Mutating a minibinder against a Devosia VOC family protein

Target, a VOC family protein from Devosia (possibly one domain of it): MKLNHANLAVVDVGATIAFFERFLGFTVLANRNDAFAVLDDGHGFVFNLMVPAKGEVVAYSRNFHLGFFVADEAAVRDKHAELTDAGVETGDVQFHKRGPTGSVGFYCMTPGGFLIEVAANL

Starting design, an 87-residue minibinder: SDSPEDVSDEAAKKIFASMGSHTPEEAKDMLRYLLEEEGKYISPEAKARVRALVNDPNSTLRQLVEMLLDLMMKNPEEVMWGIQRYN

Here is the predicted structure of the unmutated complex.
């Protein structure tokens, strides 16, 4: 069994598409007027984005996030620099004692109103 | 302002596969289900278009996914729940 898709109502579908395309390597399979979009990570994961229902406020749990593992600390720091140079609101790179080797990563707010984590095991 | 082209054949396959449909016949069965069992939110005009497409033996995955995406754009929550119940 493999997690192969997700569907999110997001604050700004168009801006979220652009963010995932530019910084996270997703490609756009379909976009209907920035109201519903289908993105592909190139590895078999499909990510659907949609406007919220009428009257719905998009709000995620405080710790909700999507995580991306990268190869190592240098790759984490390179992505962090790329995002900060582009003016994206980005958390600090931090070390954690998770797992047998520890990890390094940061959190970043997306235009969709949810966090992503970019991290590597050490 | 150029409008994007229709969804490619490759993209249509990926979109439907993520929803459990791998052939035009499976995609038609899903669209029939949405029309008949979940169709309260679908306009009569849209229902006629869906029927025409699913009853056409030569419909392609590309044509079927374009119809699905148009339904999703207008009623995304209802369509997503309908797909989930179908599967």
């Amino acid at each position: 069994m493999k997690l192969n898709h997700a569907n999110l109502a997001v604050v700004d579908v168009g801006a979220t598409i652009a963010f995932f395309e530019r910084f996270l390597g997703f490609t756009v399979l379909a976009n209907r007027n920035d109201a519903f979009a289908v993105l592909d990570d190139g590895h078999g994961f499909v990510f659907n984005l949609m406007v919220p229902a009428k009257g719905e406020v998009v709000a995620y749990s405080r710790n909700f996030h999507l995580g991306f593992f990268v190869a190592d600390e240098a790759a984490v720091r390179d992505k962090h620099a790329e995002l900060t140079d582009a003016g994206v609101e980005t958390g600090d790179v931090q070390f954690h004692k998770r797992g047998p080797t520890g990890s390094v990563g940061f959190y970043c707010m997306t235009p969709g109103g949810f966090l992503i984590e970019v991290a590597a095991n050490l | 302002s150029d409008s994007p082209e229709d969804v490619s054949d490759e993209a249509a396959k990926k979109i439907f596969a993520s929803m459990g449909s791998h052939t035009p016949e499976e995609a038609k069965d899903m669209l029939r289900y949405l029309l008949e069992e979940e169709g309260k939110y679908i306009s009569p005009e849209a229902k006629a278009r869906v029927r025409a497409l699913v009853n056409d033996p030569n419909s392609t995955l590309r044509q079927l996914v374009e119809m699905l995406l148009d339904l999703m754009m207008k009623n995304p929550e209802e369509v997503m729940w309908g797909i989930q119940r179908y599967n």

The site lay mainly on the target's strands, taking in hydrophobic Leu29, Phe36, Val38, Val46 and Met50, polar His5 and Asn7, and charged Arg32 and Asp40. Loops added Asn33 and Val51 to Ala53. The binder faced this surface with helices 1, 4 and 5. All structures and binding outcomes here were computed, and nothing was measured.

Each candidate was made from the running best, initially the starting design, and compared with it. Mutated positions always belong to the binder, and their contact partners to the target.

1. The first candidate combined p.Ala11Gly, p.Ile15Gly and p.Met72Asp. In helix 1, Ala11 had rested on Leu29 and Ile15 on Leu29 and Val38, while Met72 in helix 4 lay against Phe36. Predicted affinity decreased sharply, and the complex could not be modelled reliably. Glycine removes packing surface and loosens helices, and aspartate is a poor partner for an aromatic ring, so any of these mutations could have contributed.

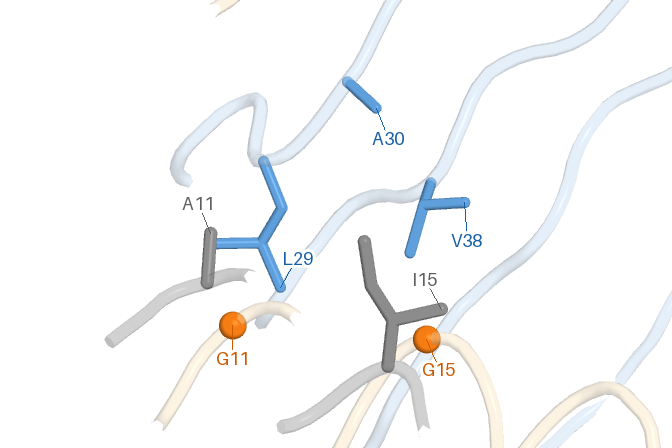
The p.Ile15Gly and p.Ala11Gly mutations near Leu29, Ala30 and Val38, with old side chains gray, new ones orange and target residues blue. Dashes in these pictures mark polar contacts in a single prediction; the discussion ignores those that don't recur across predictions.

2. On its own, p.Ile15Phe replaced the side chain that met Leu29 and Val38. Predicted affinity decreased, with no dependable placement of the binder. Phenylalanine is also hydrophobic, so the likely problem was the shape of a rigid ring in a space that fitted isoleucine.

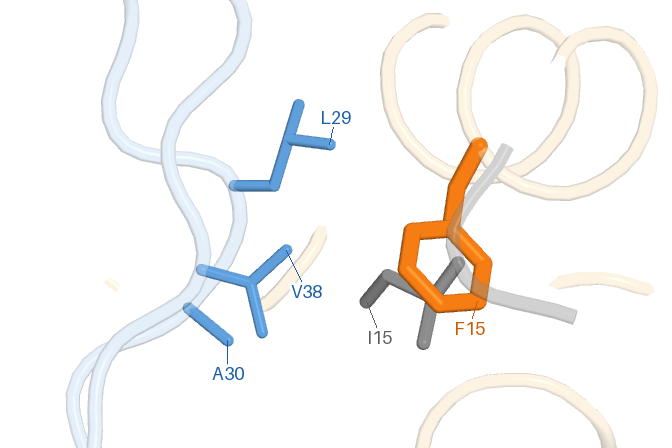
The p.Ile15Phe mutation with target Leu29, Ala30 and Val38.

3. Next came p.Val7Ser, p.Leu69Met and p.Pro76Leu. Loop residue Val7 had grazed Leu29 and Ala30, Leu69 in helix 4 sat against Ala30, Arg32 and Phe36, and Pro76 in helix 5 touched Met50. The result was a large decrease in predicted affinity. The binding arrangement was too uncertain to show which mutation mattered.

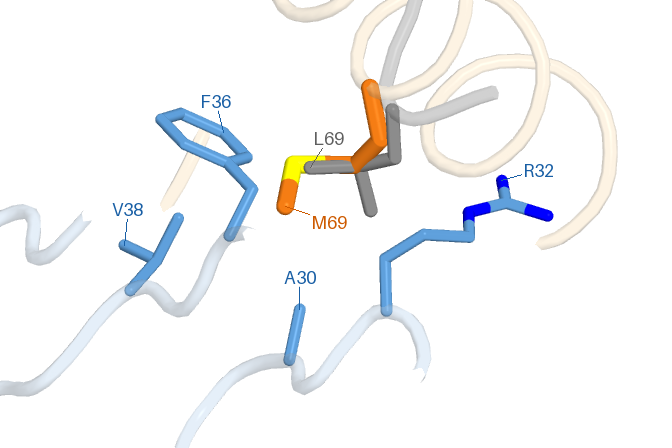
The p.Leu69Met mutation with target Ala30, Arg32, Phe36 and Val38.

4. With p.Leu69Tyr, an aromatic ring replaced the leucine nestled among Ala30, Arg32 and Phe36. Predicted affinity decreased steeply, and no trustworthy complex emerged. Tyrosine was probably too bulky for that spot, and its hydroxyl may have lacked a partner.

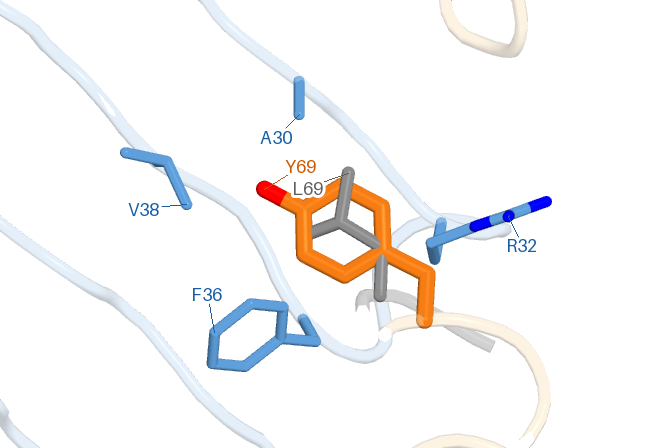
The p.Leu69Tyr mutation beside target Ala30, Arg32 and Phe36.

5. The same leucine was changed by p.Leu69Lys. This also greatly decreased predicted affinity and left the docking unresolved. Lysine would have brought a positive charge close to Arg32. Taken with tyrosine, it suggested that this position needed a side chain both compact and nonpolar.

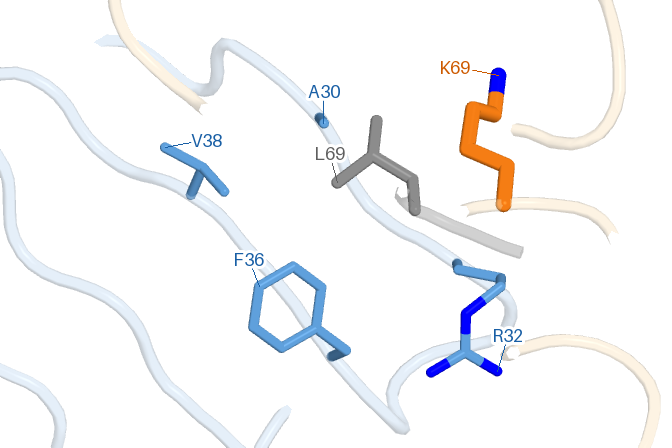
The p.Leu69Lys mutation beside target Ala30, Arg32 and Phe36.

6. This candidate carried p.Lys14Gln, p.Leu69Met and p.Met72Phe. Lys14 in helix 1 had lain along Leu29 and formed a salt bridge with Asp40, while Leu69 and Met72 shared Phe36. A large decrease in predicted affinity followed, without a credible bound structure. Losing the charge pair or crowding Phe36 could have explained it. Met69 had now appeared in two unfavorable combinations, but never alone.

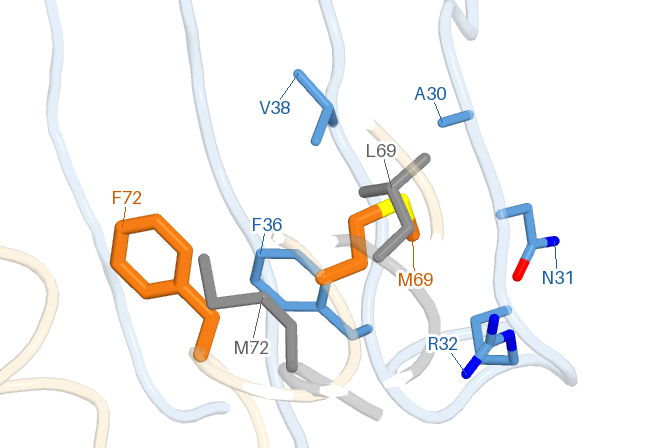
The p.Leu69Met and p.Met72Phe mutations near target Ala30, Arg32 and Phe36.

7. In helix 4, p.Met73Glu replaced a methionine lying against Arg32 and Asn33. Predicted affinity increased greatly, and this became the running best. Glu73 kept that packing and added a hydrogen bond to Asn33, while binder Met80 gained contact with Phe36. Glutamate probably suited this polar, positive patch because it offered a carboxylate on a stem long enough to pack.

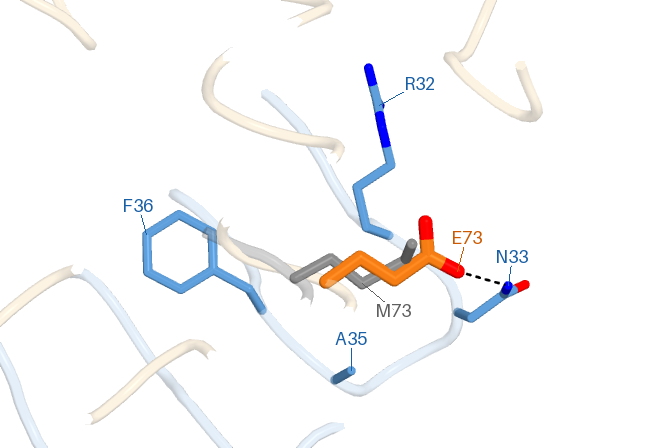
The p.Met73Glu mutation with target Arg32, Asn33, Ala35 and Phe36.

8. The mutation p.Ser18Asp altered a helix 1 residue that touched His5 and Val46 and hydrogen bonded to His5 through its backbone. Predicted affinity decreased substantially. Asp18 still reached Val46 but lost His5 altogether, and a new hydrogen bond from binder Glu77 to the Ala53 backbone did not compensate. The larger, charged side chain may have prevented the helix from approaching closely.

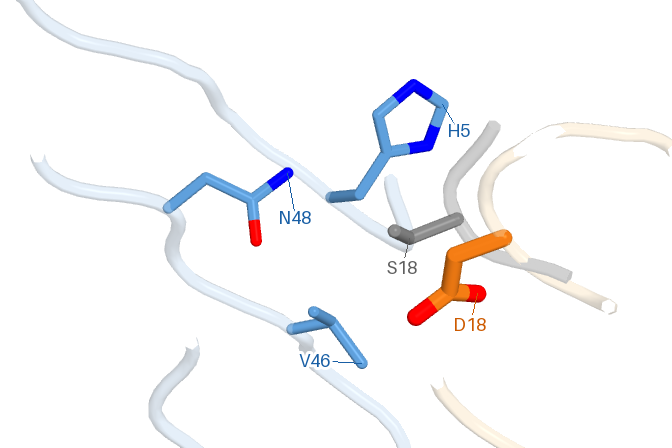
The p.Ser18Asp mutation with target His5, Val46 and Asn48.

9. Near the binder's N-terminus, p.Pro4Glu changed a loop residue that only brushed Asn31 and Arg32. Predicted affinity was essentially unchanged, so the running best stood. Glu4 made no lasting contact with the target, which suggested that an acid had to be well positioned to benefit from Arg32.

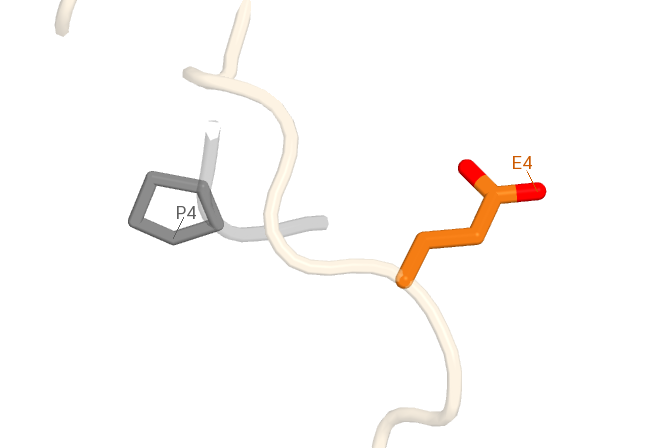
The p.Pro4Glu mutation, with the old binder laid onto the new pose and no target residue close enough to draw.

10. Here p.Asp2His, p.Lys14Ile and p.Glu77Tyr went in together. Asp2, in a loop, had no stable partner, and Lys14 engaged Leu29 and Asp40. Glu77 in helix 5 lay on Met50, Pro52 and Ala53, close to the like-charged Glu56. The combination decreased predicted affinity. His2 stayed unengaged, Ile14 kept Leu29 without the salt bridge, and Tyr77 kept Met50 and Ala53 but lost Pro52. Binder Ser18 also came away from His5. These losses plausibly outweighed any relief of charge repulsion.

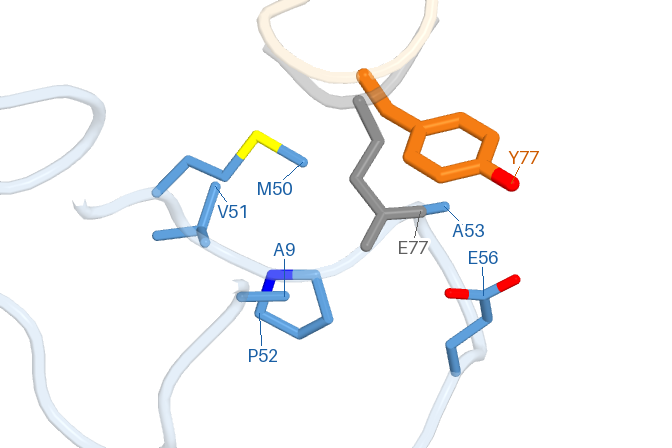
The p.Glu77Tyr mutation with target Met50, Pro52, Ala53 and Glu56.

11. With p.Glu73Phe, a ring replaced the glutamate that lay on Arg32 and hydrogen bonded to Asn33. Predicted affinity decreased heavily, and the binder had no convincing placement. Phenylalanine could supply neither the hydrogen bond nor the negative charge, which fitted the earlier preference for glutamate over methionine.

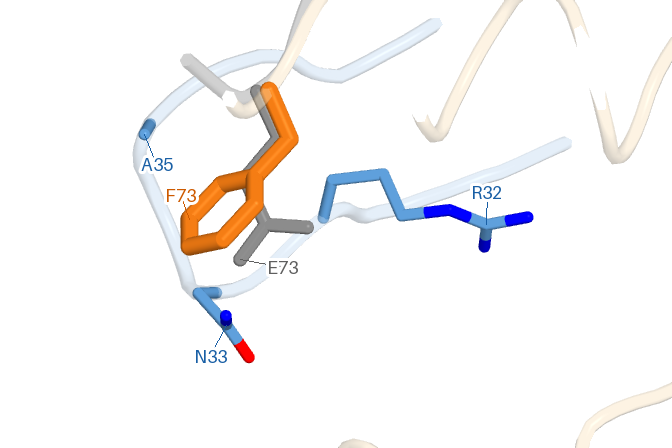
The p.Glu73Phe mutation with target Arg32, Asn33 and Ala35.

12. The mutation p.Glu77Gln neutralized the acid resting on Met50, Pro52 and Ala53 near Glu56. An increase in predicted affinity made this the running best, now carrying Glu73 and Gln77. Glutamine preserved the packing and hydrogen bonded to the Val51 backbone. The amide likely helped by removing repulsion and supplying a hydrogen bond donor at almost the same size.

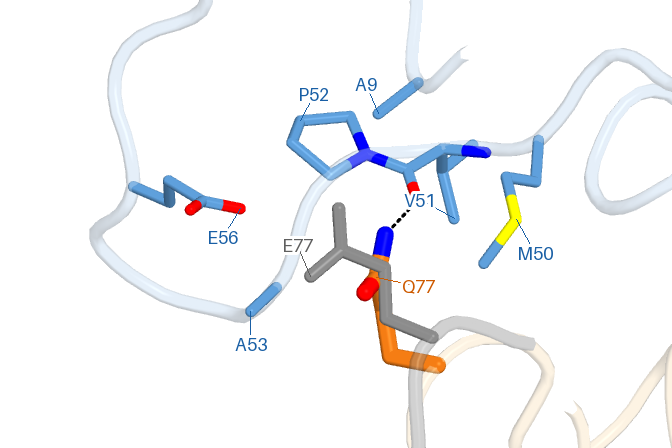
The p.Glu77Gln mutation with target Met50, Val51, Pro52, Ala53 and Glu56.

13. This candidate joined p.Lys14Glu, p.Ser18Glu and p.Pro76Thr. Lys14 had contacted Leu29 and Asp40, Ser18 met His5 and Val46, and Pro76 touched Phe36 in this model. Predicted affinity decreased by a wide margin, with no reliable complex to inspect. Glu14 would have faced another acid in Asp40, and Glu18 echoed the earlier aspartate, though the individual effects could not be separated.

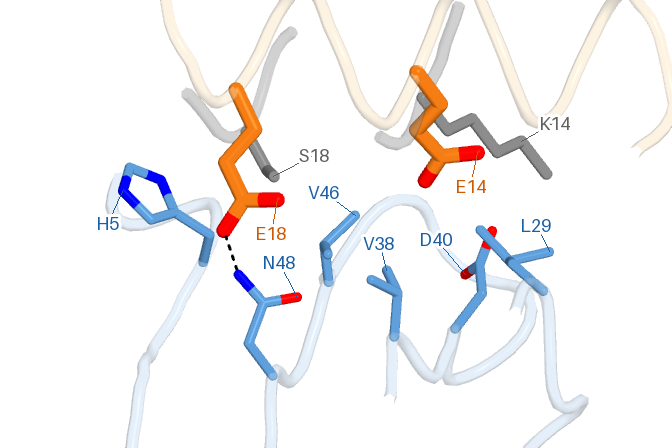
The p.Ser18Glu and p.Lys14Glu mutations near target His5, Leu29, Asp40 and Val46.

14. Another set comprised p.Met72Leu, p.Gln77Ser and p.Trp81Glu. Met72 had lain on Phe36, Gln77 spanned Met50 to Ala53 with its hydrogen bond to Val51, and Trp81 in helix 5 had no consistent target contact. Predicted affinity increased, and all three entered the running best. Leu72 retained Phe36, Ser77 touched only Ala53 and hydrogen bonded to its backbone, and Glu81 remained unengaged. Binder Glu73 gained a salt bridge with Arg32. A small reseating of helix 4 may have helped, but no single mutation could be credited.

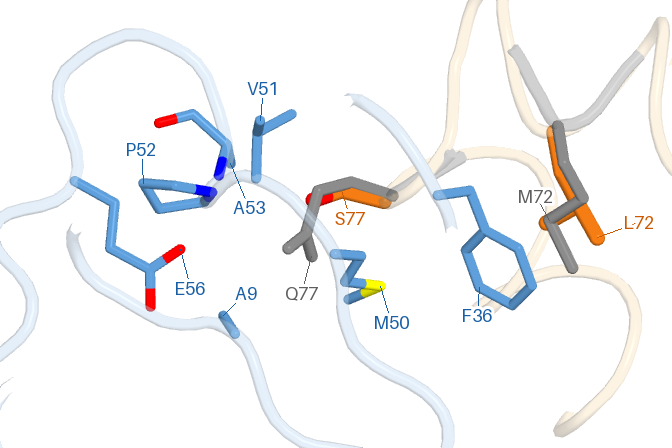
The p.Gln77Ser and p.Met72Leu mutations near target Phe36, Met50, Val51 and Ala53.

15. Within helix 4, p.Leu69Tyr, p.Leu72Phe and p.Glu73Ile were combined. Both leucines had touched Phe36, Leu69 also met Ala30 and Arg32, and Glu73 bonded to Arg32 and Asn33. The decrease in predicted affinity was large, and the binding geometry was uncertain. Tyr69 had already been costly alone, and Ile73 could not reproduce the polar bonds.

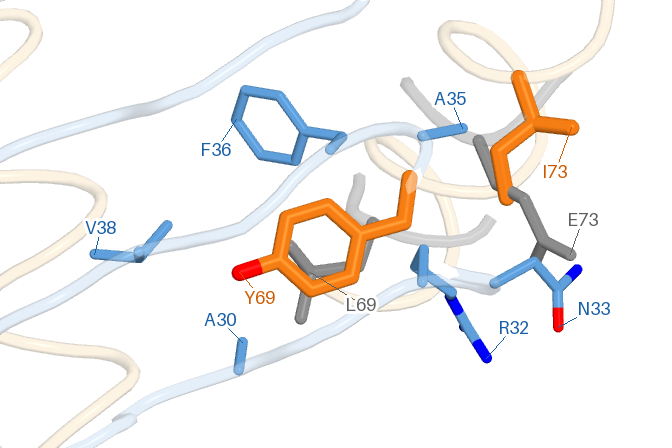
The p.Leu69Tyr and p.Glu73Ile mutations near target Arg32, Asn33 and Phe36.

16. The mutations p.Glu66Leu, p.Leu69Asp and p.Asp70Arg changed the helix 4 acids that formed salt bridges with Arg32, plus the leucine against Ala30, Arg32 and Phe36. Predicted affinity decreased drastically, and no dependable complex was found. Removing those acids, setting arginine against arginine and burying an aspartate were all plausible causes.

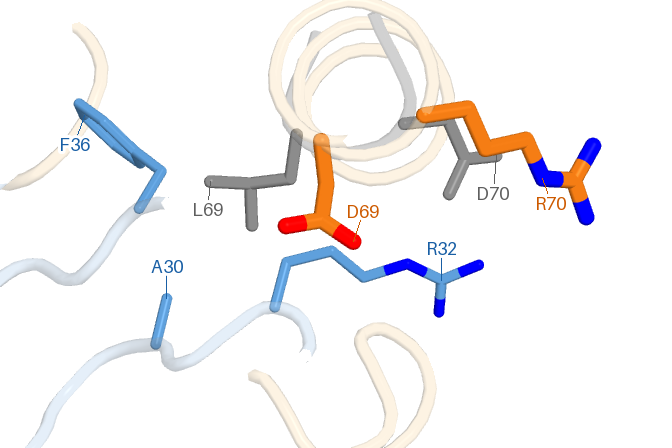
The p.Leu69Asp and p.Asp70Arg mutations with target Ala30, Arg32 and Phe36.

Candidate 14 was the overall best, differing from the start by p.Met72Leu, p.Met73Glu, p.Glu77Ser and p.Trp81Glu. Its interface was modelled with confidence, and its predicted affinity was far higher than that of the starting design.

Final sequence: SDSPEDVSDEAAKKIFASMGSHTPEEAKDMLRYLLEEEGKYISPEAKARVRALVNDPNSTLRQLVEMLLDLLEKNPSEVMEGIQRYN

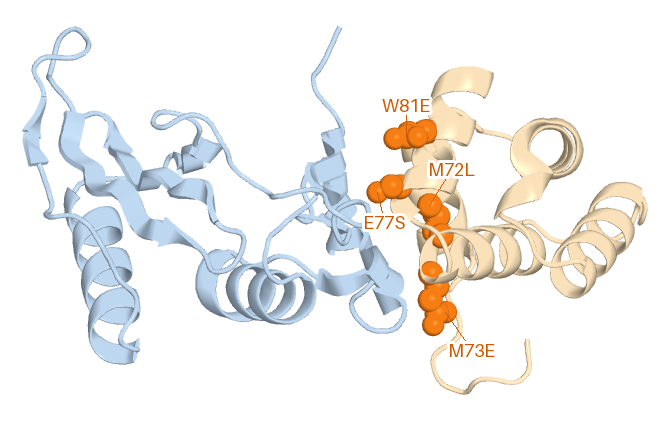
The whole final complex, with the target pale blue, the binder pale orange and side chains that differ from the start as orange spheres.

The predictions favored a fitted hydrophobic center with matched polar edges. Binder Ile15 covered target Leu29 and Val38, and binder Leu69 and Leu72 covered target Phe36, supported by binder Met19 and Met80. Target Arg32 was met by the binder's Glu66, Asp70 and Glu73. Position 73 had the clearest evidence, with glutamate also reaching target Asn33.

Elsewhere on the binder, the models favored a small serine at 18 against target His5, and a neutral hydrogen bond donor, glutamine or serine, at 77 beside the target's Val51 to Ala53 loop. Lys14 paired with target Asp40, although it was only ever mutated in combinations. The predictions argued against aromatic rings at 15, 69 and 73, lysine at 69, and acids at 18 or 77.